# Mutational analysis of a nanobody interface with a carrier domain protein

The target was the carrier domain-containing protein of Amycolatopsis pithecellobii.

Target sequence: MVNQTKQISEADAIRSWLRQQISQHTDRSLDLLENDVPLSSYGMDSISAISLAVEIEERYGLELDTDTLWEYRTIDRLVQLLTTLTPA

Starting nanobody (both chains numbered sequentially): QVQLVESGGGLVQAGGSLRLSCAASGNLGKYFTMGWYRQTPGSQRELVATIARIIGRGAGNTNYVDSVKGRFTISGDNAKNTVYLQMSSLKPEDTAVYYCNLKEPSPDTVEVYDYWGQGTQVTVSS

Predicted complex (target, then binder):
């Protein structure tokens, strides 16, 4: 029970954090960000993608390639990527 | 398709050491996590150690089950898509079939591809 609740909380924490960073980079309120919509649809450019990759490295210790945000495209895919690479 | 080839299991005296290897081949993306799980008869397969792998980068985050911390070390060789489990100070309770695992998140779906090796027996005698 505790492990299952903690796992859900960890994925939710990653999602919440990503949404906050993307909101800041795209100047869009959180309620306008859909988890399954490509980041490029919100005007996310290469400079913002590099900034987000640096923020991810600082927070999760993961050194992602700069094209990863375009490759994984959506919040849902990035959450799955990060949870896979930062297992409990 | 990804295939995993394990080696290094065997019989060893308590207090001894073994090194397991797992080589991954096939079409891999840039990101995956490799690891070792173990299973005894009548029990579920349990995590032993994992290492995040990023092609073209150094070793990623590692994780260990508490019972092996300080005794086992997982490491990777990016050039060969190979991970190693160095097992030291082995105890009879480490006796199990050890399985290599690879989990690959897909950039195209919400699915994580999950691959397993055939397993290698580790037996620690007292």

All structures and effects came from computational prediction and interface scoring, and none was confirmed experimentally.

## Trial 1: p.Pro107Tyr

The p.Pro107Tyr mutant ranked lower than the starting design, which remained the reference, or best design so far. In the binder's CDR3 loop, Pro107 had rested against the target's helical residues Glu71 and Tyr72. With tyrosine there, the binder could not be placed reliably, suggesting that a compact, rigid proline ring fitted this surface better than a bulky aromatic one.

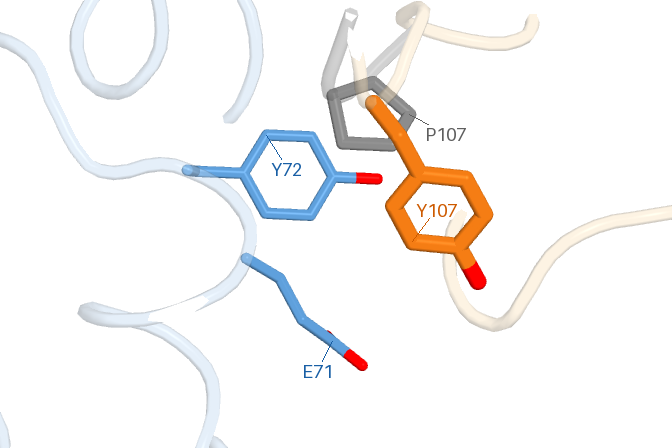
The p.Pro107Tyr site, with the old side chain in gray, the new one in orange and target Glu71 and Tyr72 in blue. These views use one predicted model apiece and draw its polar contacts as dashes; a bond that most other predictions lack is treated as absent in the text.

## Trial 2: p.Thr33Ile/p.Ile55Val/p.Asp108Glu

The combination p.Thr33Ile/p.Ile55Val/p.Asp108Glu scored above the reference and replaced it. In CDR1, Thr33 had hydrogen-bonded to the backbone of target Thr84, whereas Ile33 lay against target Thr84, Leu85 and Pro87. Binder Ala52 lost its contact with Leu85. Before and after mutation, binder residue 55 had no stable partner and residue 108 only grazed target Arg77. Better coverage of a nonpolar patch by isoleucine was a plausible explanation, although no mutation was isolated.

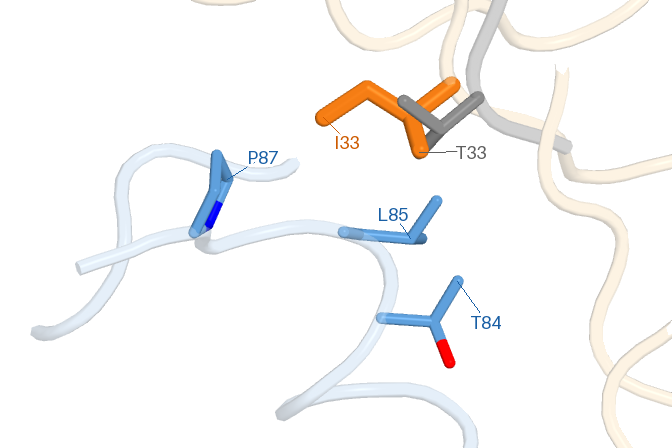
The p.Thr33Ile site with target Thr84, Leu85 and Pro87.

## Trial 3: p.Tyr31Met/p.Ser106Met/p.Val110Arg

By the score, p.Tyr31Met/p.Ser106Met/p.Val110Arg was far inferior to the reference, and its binding mode was uncertain. Binder Tyr31 had nestled among target Leu64, Thr68, Tyr72, Leu81 and Leu85, hydrogen-bonding to Thr68 and the Asp65 backbone. Methionine lacks both the ring and the hydroxyl suited to that arrangement. The CDR3 mutations may also have contributed: Ser106 had only brushed target Tyr72, but Val110 had contacted target Asp76 and formed a backbone hydrogen bond to Gln80.

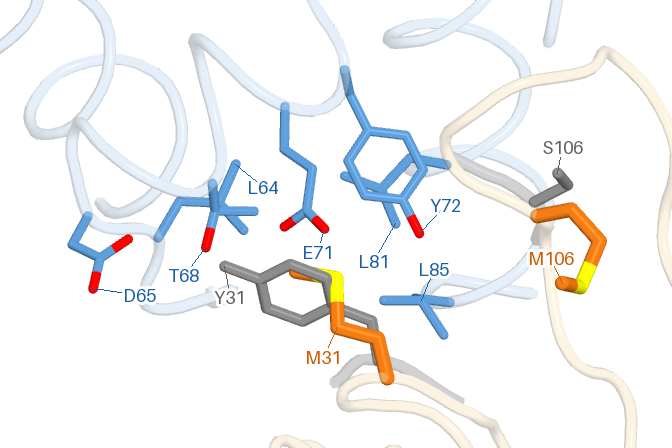
The p.Tyr31Met/p.Ser106Met sites among target residues including Asp65, Thr68, Tyr72 and Leu81.

## Trial 4: p.Tyr31Trp/p.Phe32Pro/p.Ile33Glu

The CDR1 mutations p.Tyr31Trp/p.Phe32Pro/p.Ile33Glu were predicted to be severely damaging. No dependable complex emerged, and each mutation offered a possible cause. Tryptophan could have crowded the site of binder Tyr31, while glutamate brought charge to the nonpolar patch covered by Ile33. Binder Phe32 had scarcely reached target Leu85, but proline could have distorted the loop between these two contact residues.

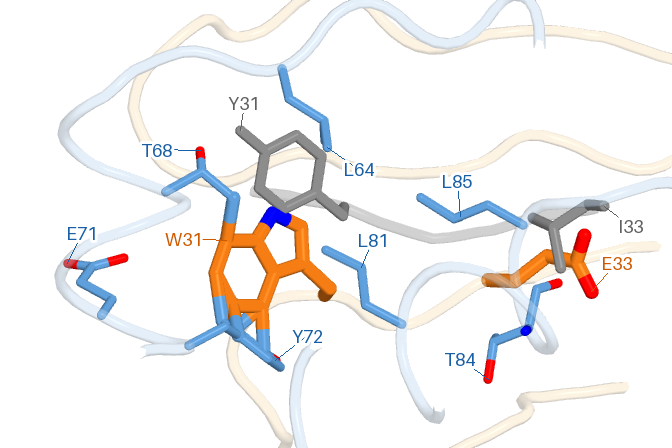
The p.Tyr31Trp/p.Ile33Glu sites with target residues including Thr68, Tyr72, Thr84 and Leu85.

## Trial 5: p.Lys30Ile/p.Pro107Tyr

With p.Lys30Ile/p.Pro107Tyr, the design scored far below the reference and had no well-defined position on the target. Binder Lys30 had formed salt bridges with target Asp65, Asp67 and Glu71, which isoleucine cannot make. Binder Pro107 had contacted target Tyr72 and hydrogen-bonded through its backbone to Arg77. Tyrosine at 107 had already been unfavorable alone, and removing the positive charge probably added to the cost.

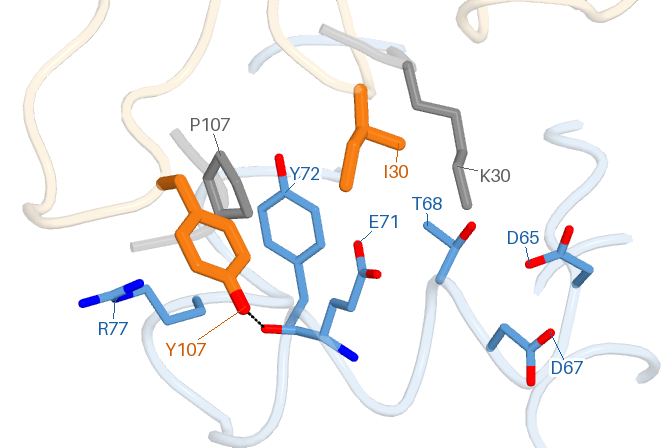
The p.Lys30Ile/p.Pro107Tyr sites near target Asp65, Asp67, Glu71, Tyr72 and Arg77.

## Trial 6: p.Lys30Arg

The p.Lys30Arg mutation was predicted to be tolerated, ranking about level with the reference, and was not carried forward. Arginine kept the salt bridges to target Asp65 and Asp67 but not to Glu71. A positive charge facing this acidic cluster therefore seemed more important than its exact partners.

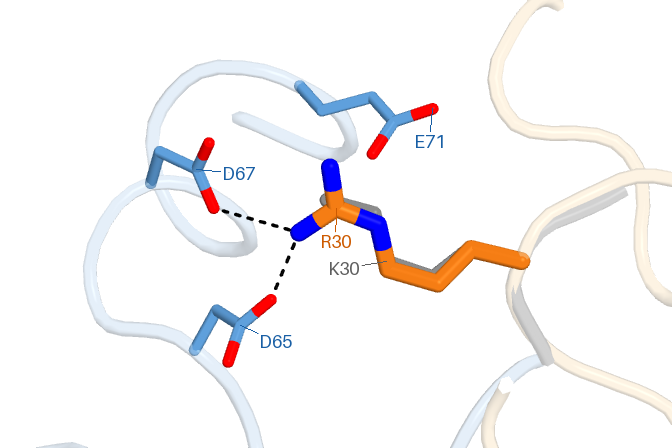
The p.Lys30Arg site with target Asp65, Asp67 and Glu71.

## Trial 7: p.Thr50Lys/p.Ile54Met/p.Glu108Gly

The p.Thr50Lys/p.Ile54Met/p.Glu108Gly variant ranked much lower than the reference, and its orientation was unresolved. In the binder's CDR2, Ile54 had leaned on target Glu63 and Thr50 had skimmed Pro87, while binder Glu108 had only marginally contacted target Arg77. These modest contacts did not explain so large a decline, although a long, charged lysine may have been hard to accommodate beside Pro87.

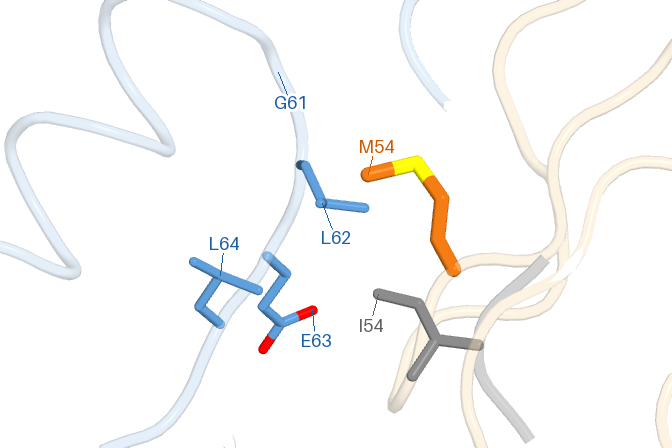
The p.Ile54Met site with target Gly61, Leu62, Glu63 and Leu64.

## Trial 8: p.Thr50Asp/p.Ser106Ala

The pair p.Thr50Asp/p.Ser106Ala scored far below the reference and yielded no trustworthy binding geometry. Binder Thr50 and Ser106 had made only glancing contact with target Pro87 and Tyr72, respectively. Both charges had now appeared at position 50 in poor variants, which was consistent with a cost of burying charge there, but neither was tested alone.

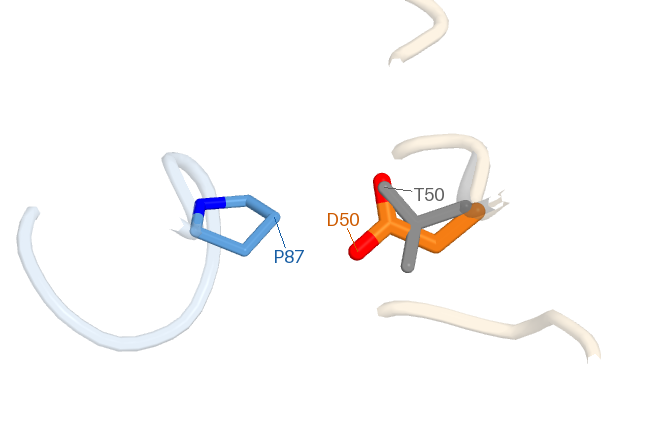
The p.Thr50Asp site near target Pro87, with the variant overlaid on the earlier design's pose.

## Trial 9: p.Ile54Thr/p.Glu104Ile

Together, p.Ile54Thr/p.Glu104Ile were predicted to be advantageous, and the variant became the reference. Binder Thr54 kept the contact with target Glu63, added one with Leu62 and hydrogen-bonded to the Glu63 backbone. Binder Ala52 regained target Leu85, and binder Val55 reached Asp65. A small hydroxyl-bearing residue plausibly suited the accessible backbone of this target loop. Binder residue 104 had no consistent contact in either form, but an indirect contribution could not be excluded.

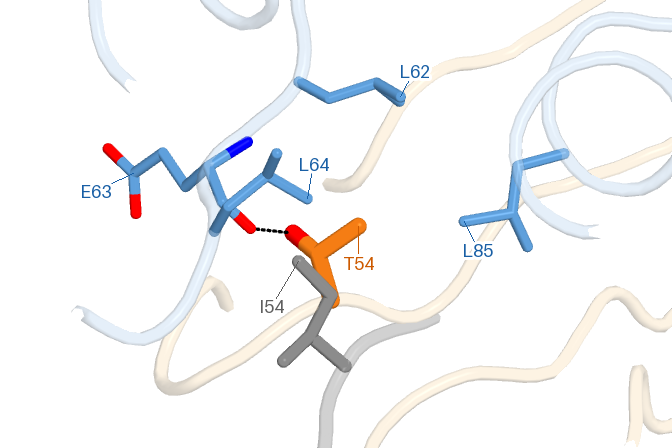
The p.Ile54Thr site with target Leu62, Glu63, Leu64 and Leu85.

## Trial 10: p.Arg57Gln/p.Pro105Ala/p.Thr109Pro

The p.Arg57Gln/p.Pro105Ala/p.Thr109Pro design was greatly inferior by the score and could not be positioned with confidence. Glutamine removed the charge behind binder Arg57's salt bridge to target Glu63. Binder Pro105 had sat against target Leu81 and Thr84, its backbone hydrogen-bonded to Tyr72, while binder Thr109 had hardly met Arg77. Removing one proline and inserting another may also have reshaped CDR3.

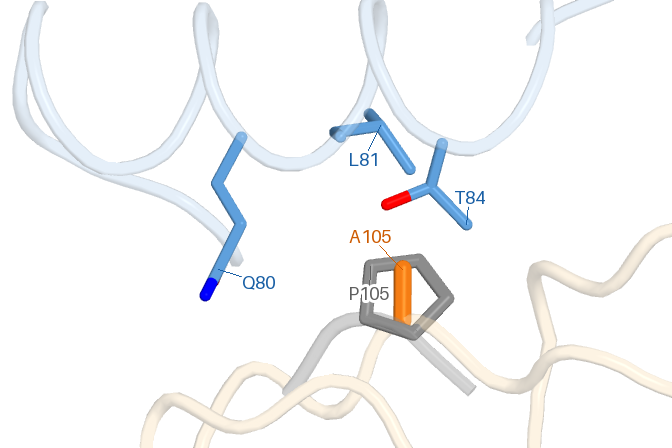
The p.Pro105Ala site with target Gln80, Leu81 and Thr84.

## Trial 11: p.Ile33Asp

On its own, p.Ile33Asp was predicted to be highly damaging. Whereas isoleucine had covered target Thr84, Leu85 and Pro87, aspartate only grazed Thr84 and Leu85, and the binder shifted. This result isolated position 33: a short, charged side chain apparently could neither fill the space nor repay the cost of shedding water against a largely nonpolar surface.

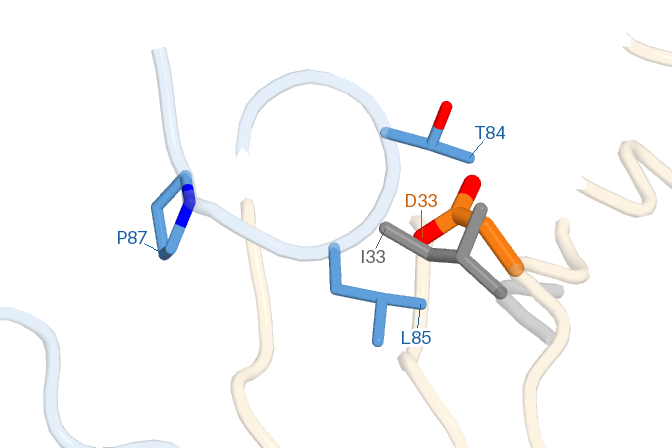
The p.Ile33Asp site with target Thr84, Leu85 and Pro87.

## Trial 12: p.Lys30Glu/p.Val55Met

The p.Lys30Glu/p.Val55Met mutant ranked far lower than the reference. Binder Lys30's salt bridges to target Asp65 and Glu71 gave way to a negative charge near Glu71, presumably a repulsive arrangement. Binder Met55 only brushed target Glu63 and Asp65, whereas valine had rested on Asp65. The binder also lost Tyr31's hydrogen bond to the Asp65 backbone and Thr54's packing against Glu63, so the disruption extended beyond the mutated sites.

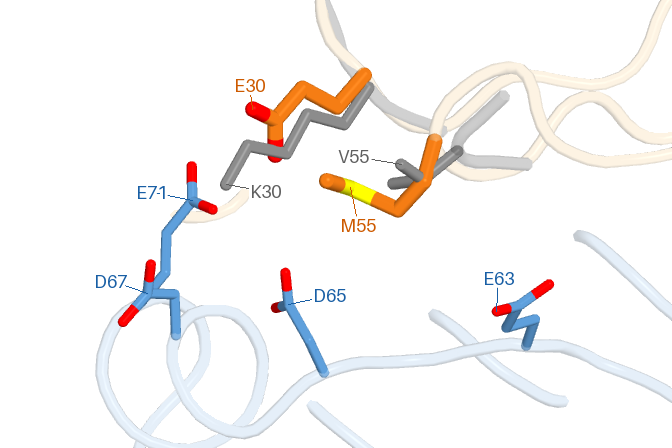
The p.Lys30Glu/p.Val55Met sites with target Glu63, Asp65, Asp67 and Glu71.

## Trial 13: p.Lys30Ile/p.Val55Thr

The design carrying p.Lys30Ile/p.Val55Thr scored below the reference. Binder Ile30 made no lasting contact in place of the salt bridges. Binder Thr55 exchanged valine's contact with target Asp65 for hydrogen bonding to the Glu63 backbone, while neighboring Thr54 stopped packing against Glu63. The smaller decline than in trial 12 suggested that neutralizing position 30 cost less than reversing its charge, although residue 55 also differed.

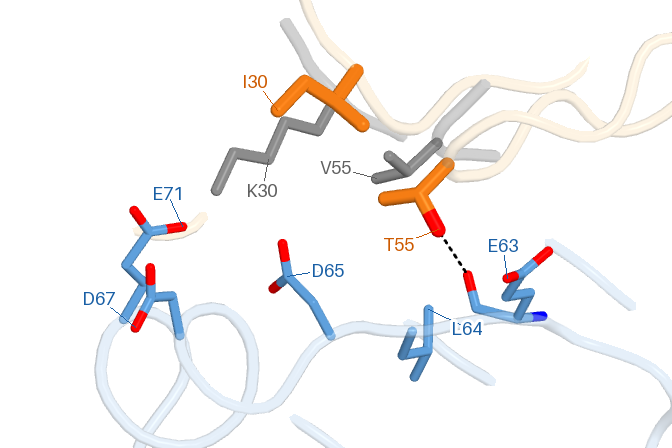
The p.Lys30Ile/p.Val55Thr sites near target Glu63, Asp65 and Glu71.

## Trial 14: p.Phe32Leu/p.Val110Tyr

Relative to the reference, p.Phe32Leu/p.Val110Tyr was far inferior by the score. Binder Tyr110 preserved valine's contacts with target Asp76, Arg77 and Gln80, and Leu32, like phenylalanine, scarcely reached target Leu85. Binder Val55 gained a backbone hydrogen bond with target Glu63, and Val112 a contact with target Thr84, but binder Tyr31 lost target Tyr72. The mutated residues' own contacts did not explain the result; Phe32 may have supported CDR1 from within.

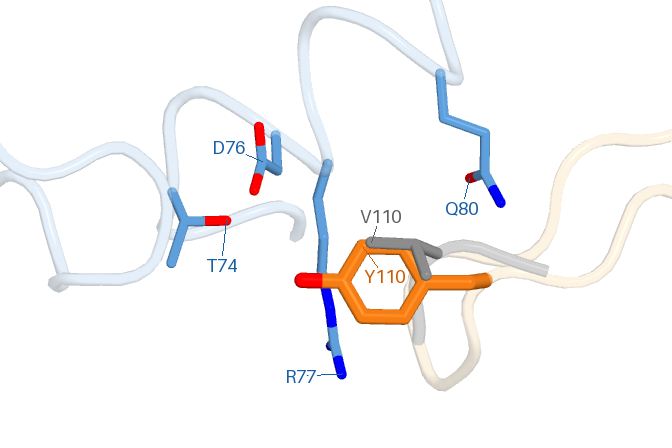
The p.Val110Tyr site with target Thr74, Asp76, Arg77 and Gln80.

## Trial 15: p.Gly58Phe

The p.Gly58Phe mutant ranked higher and became the reference. Neither glycine nor phenylalanine at this CDR2 position engaged the target consistently, so contacts did not account for the gain. Replacing a flexible glycine may have restricted the loop to more suitable conformations.

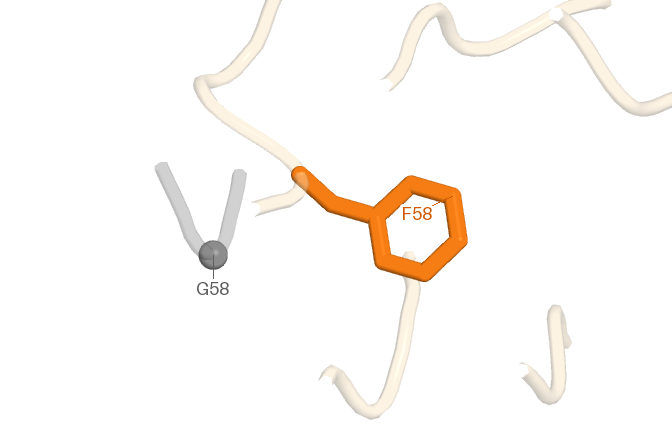
The p.Gly58Phe site, with no target residue near enough to be drawn.

## Trial 16: p.Phe32Leu/p.Pro107Glu

The mutations p.Phe32Leu/p.Pro107Glu were predicted to be strongly damaging. Binder Glu107 kept the backbone hydrogen bond to target Arg77 but lost proline's packing against Tyr72, and binder Pro105 lost its hydrogen bond to that same tyrosine. Binder residue 32 remained at the fringe of target Leu85. Poorer engagement of Tyr72 was a plausible cause, although p.Phe32Leu had also accompanied the large decline in trial 14.

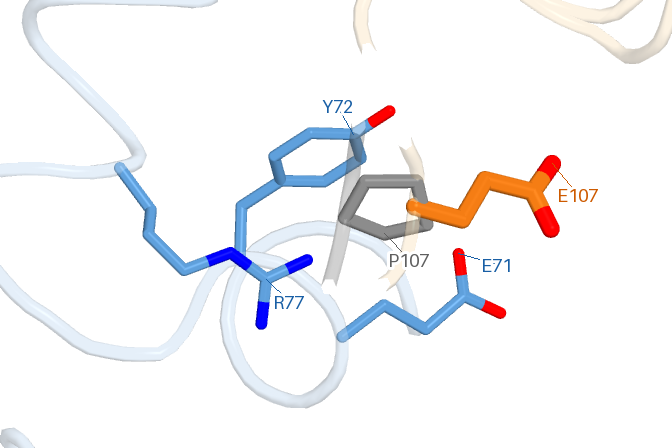
The p.Pro107Glu site with target Glu71, Tyr72 and Arg77.

## Trial 17: p.Val55Gly

The p.Val55Gly variant scored about the same as the reference, which was retained. Valine had lain along target Glu63, Leu64 and Asp65, whereas glycine formed a backbone-to-backbone hydrogen bond with Glu63. Binder Asn61 gained a hydrogen bond to the backbone of target Tyr60, and binder Ala52 lost Leu85. The new polar interactions appeared to offset the lost packing.

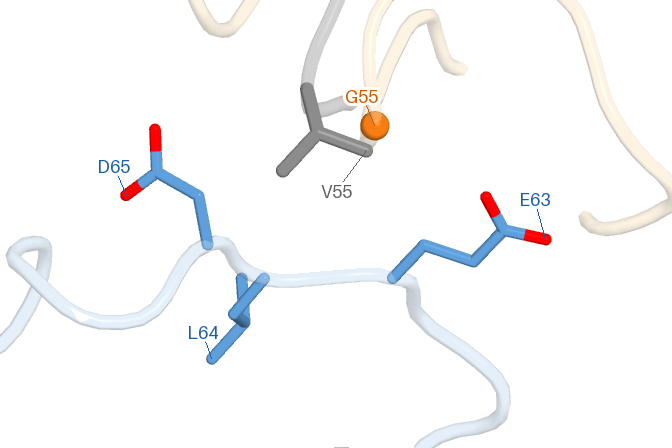
The p.Val55Gly site with target Glu63, Leu64 and Asp65.

## Trial 18: p.Glu108Lys/p.Val110Phe

With p.Glu108Lys/p.Val110Phe, the binder ranked lower than the reference. Its residue 108 still only skimmed target Arg77, and Phe110 kept valine's contacts with target Asp76 and Arg77. Hydrogen bonds appeared from the Phe110 backbone to target Gln80 and from binder Asn61 to the target's Tyr60 backbone. The contacts thus left the decline unexplained, although positive charge near Arg77 or aromatic bulk at 110 may have been unfavorable.

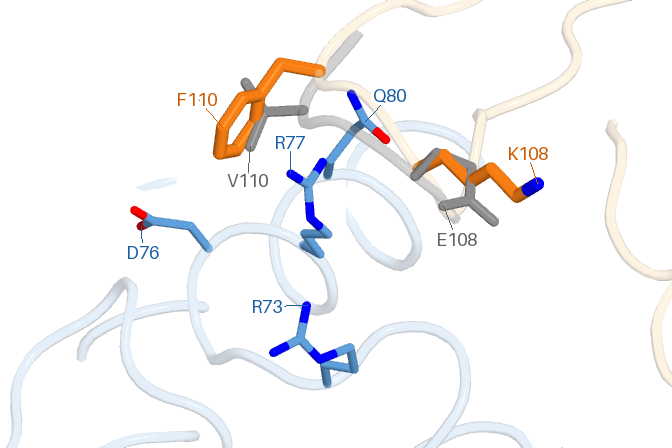
The p.Glu108Lys/p.Val110Phe sites with target Arg73, Asp76, Arg77 and Gln80.

## Trial 19: p.Tyr31His/p.Ile33Thr/p.Thr109Ser

The p.Tyr31His/p.Ile33Thr/p.Thr109Ser combination scored below the reference. Binder His31 retained the hydrogen bond to target Thr68 and much of tyrosine's packing, but lost Leu64 and the bond to the Asp65 backbone. Binder Thr33 traded isoleucine's nonpolar contacts for a hydrogen bond to the target's Thr84 backbone, while residue 109 stayed peripheral. Binder Thr54 gained target Leu64 and Leu85, but Lys30 lost its salt bridge to target Glu71. A less complete CDR1 interface probably outweighed those gains.

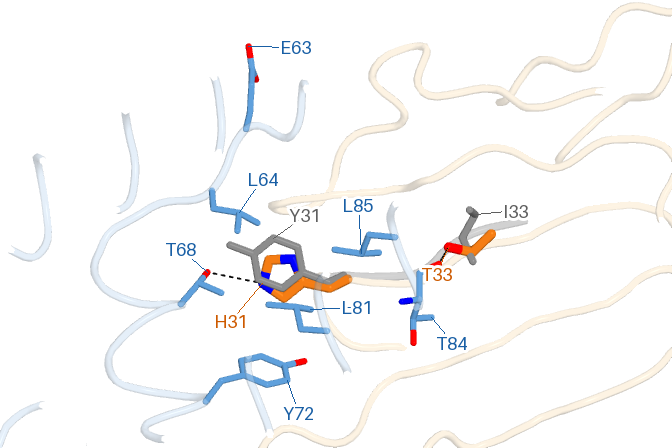
The p.Tyr31His/p.Ile33Thr sites among target residues including Leu64, Thr68, Tyr72, Thr84 and Leu85.

## The final design and the target's preferences

The best design came from trial 15 and carried p.Thr33Ile/p.Ile54Thr/p.Ile55Val/p.Gly58Phe/p.Glu104Ile/p.Asp108Glu. It ranked far higher than the starting nanobody, and its interface was predicted with confidence.

Final sequence: QVQLVESGGGLVQAGGSLRLSCAASGNLGKYFIMGWYRQTPGSQRELVATIARTVGRFAGNTNYVDSVKGRFTISGDNAKNTVYLQMSSLKPEDTAVYYCNLKIPSPETVEVYDYWGQGTQVTVSS

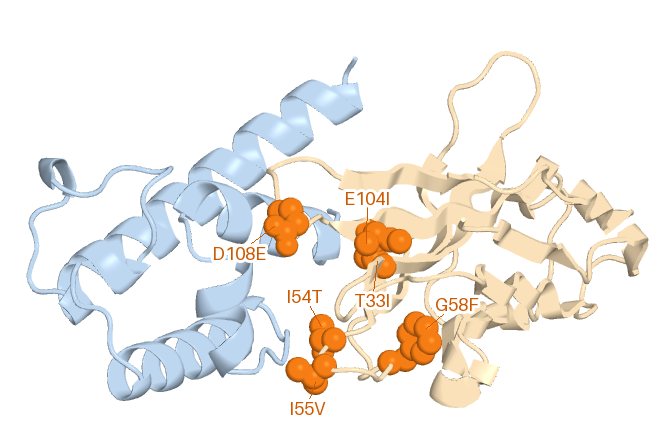
The final complex, with the target in pale blue, the binder in pale orange and side chains differing from the start as orange spheres.

In CDR1, the predictions favored lysine or arginine at 30, facing the acidic cluster around target Asp65. They also favored tyrosine at 31, combining ring packing near target Tyr72 with hydrogen bonding, and nonpolar isoleucine at 33, over target Thr84, Leu85 and Pro87.

In CDR2, they favored small, uncharged Thr50, hydrogen-bonding Thr54 and positive Arg57, the last two engaging target Glu63. Valine and glycine served similarly at 55, and phenylalanine helped at 58 without a direct contact. In CDR3, the preferred designs kept Pro105 and Pro107 around target Tyr72, and compact Val110 against target Asp76 and Arg77.

The clearest mutations to avoid, each predicted to be damaging alone, were p.Ile33Asp and p.Pro107Tyr. Combined mutations argued less directly against losing the binder's positive charge at 30, replacing Tyr31, Phe32 or Pro105, introducing charge at 50, or placing an aromatic residue at 110.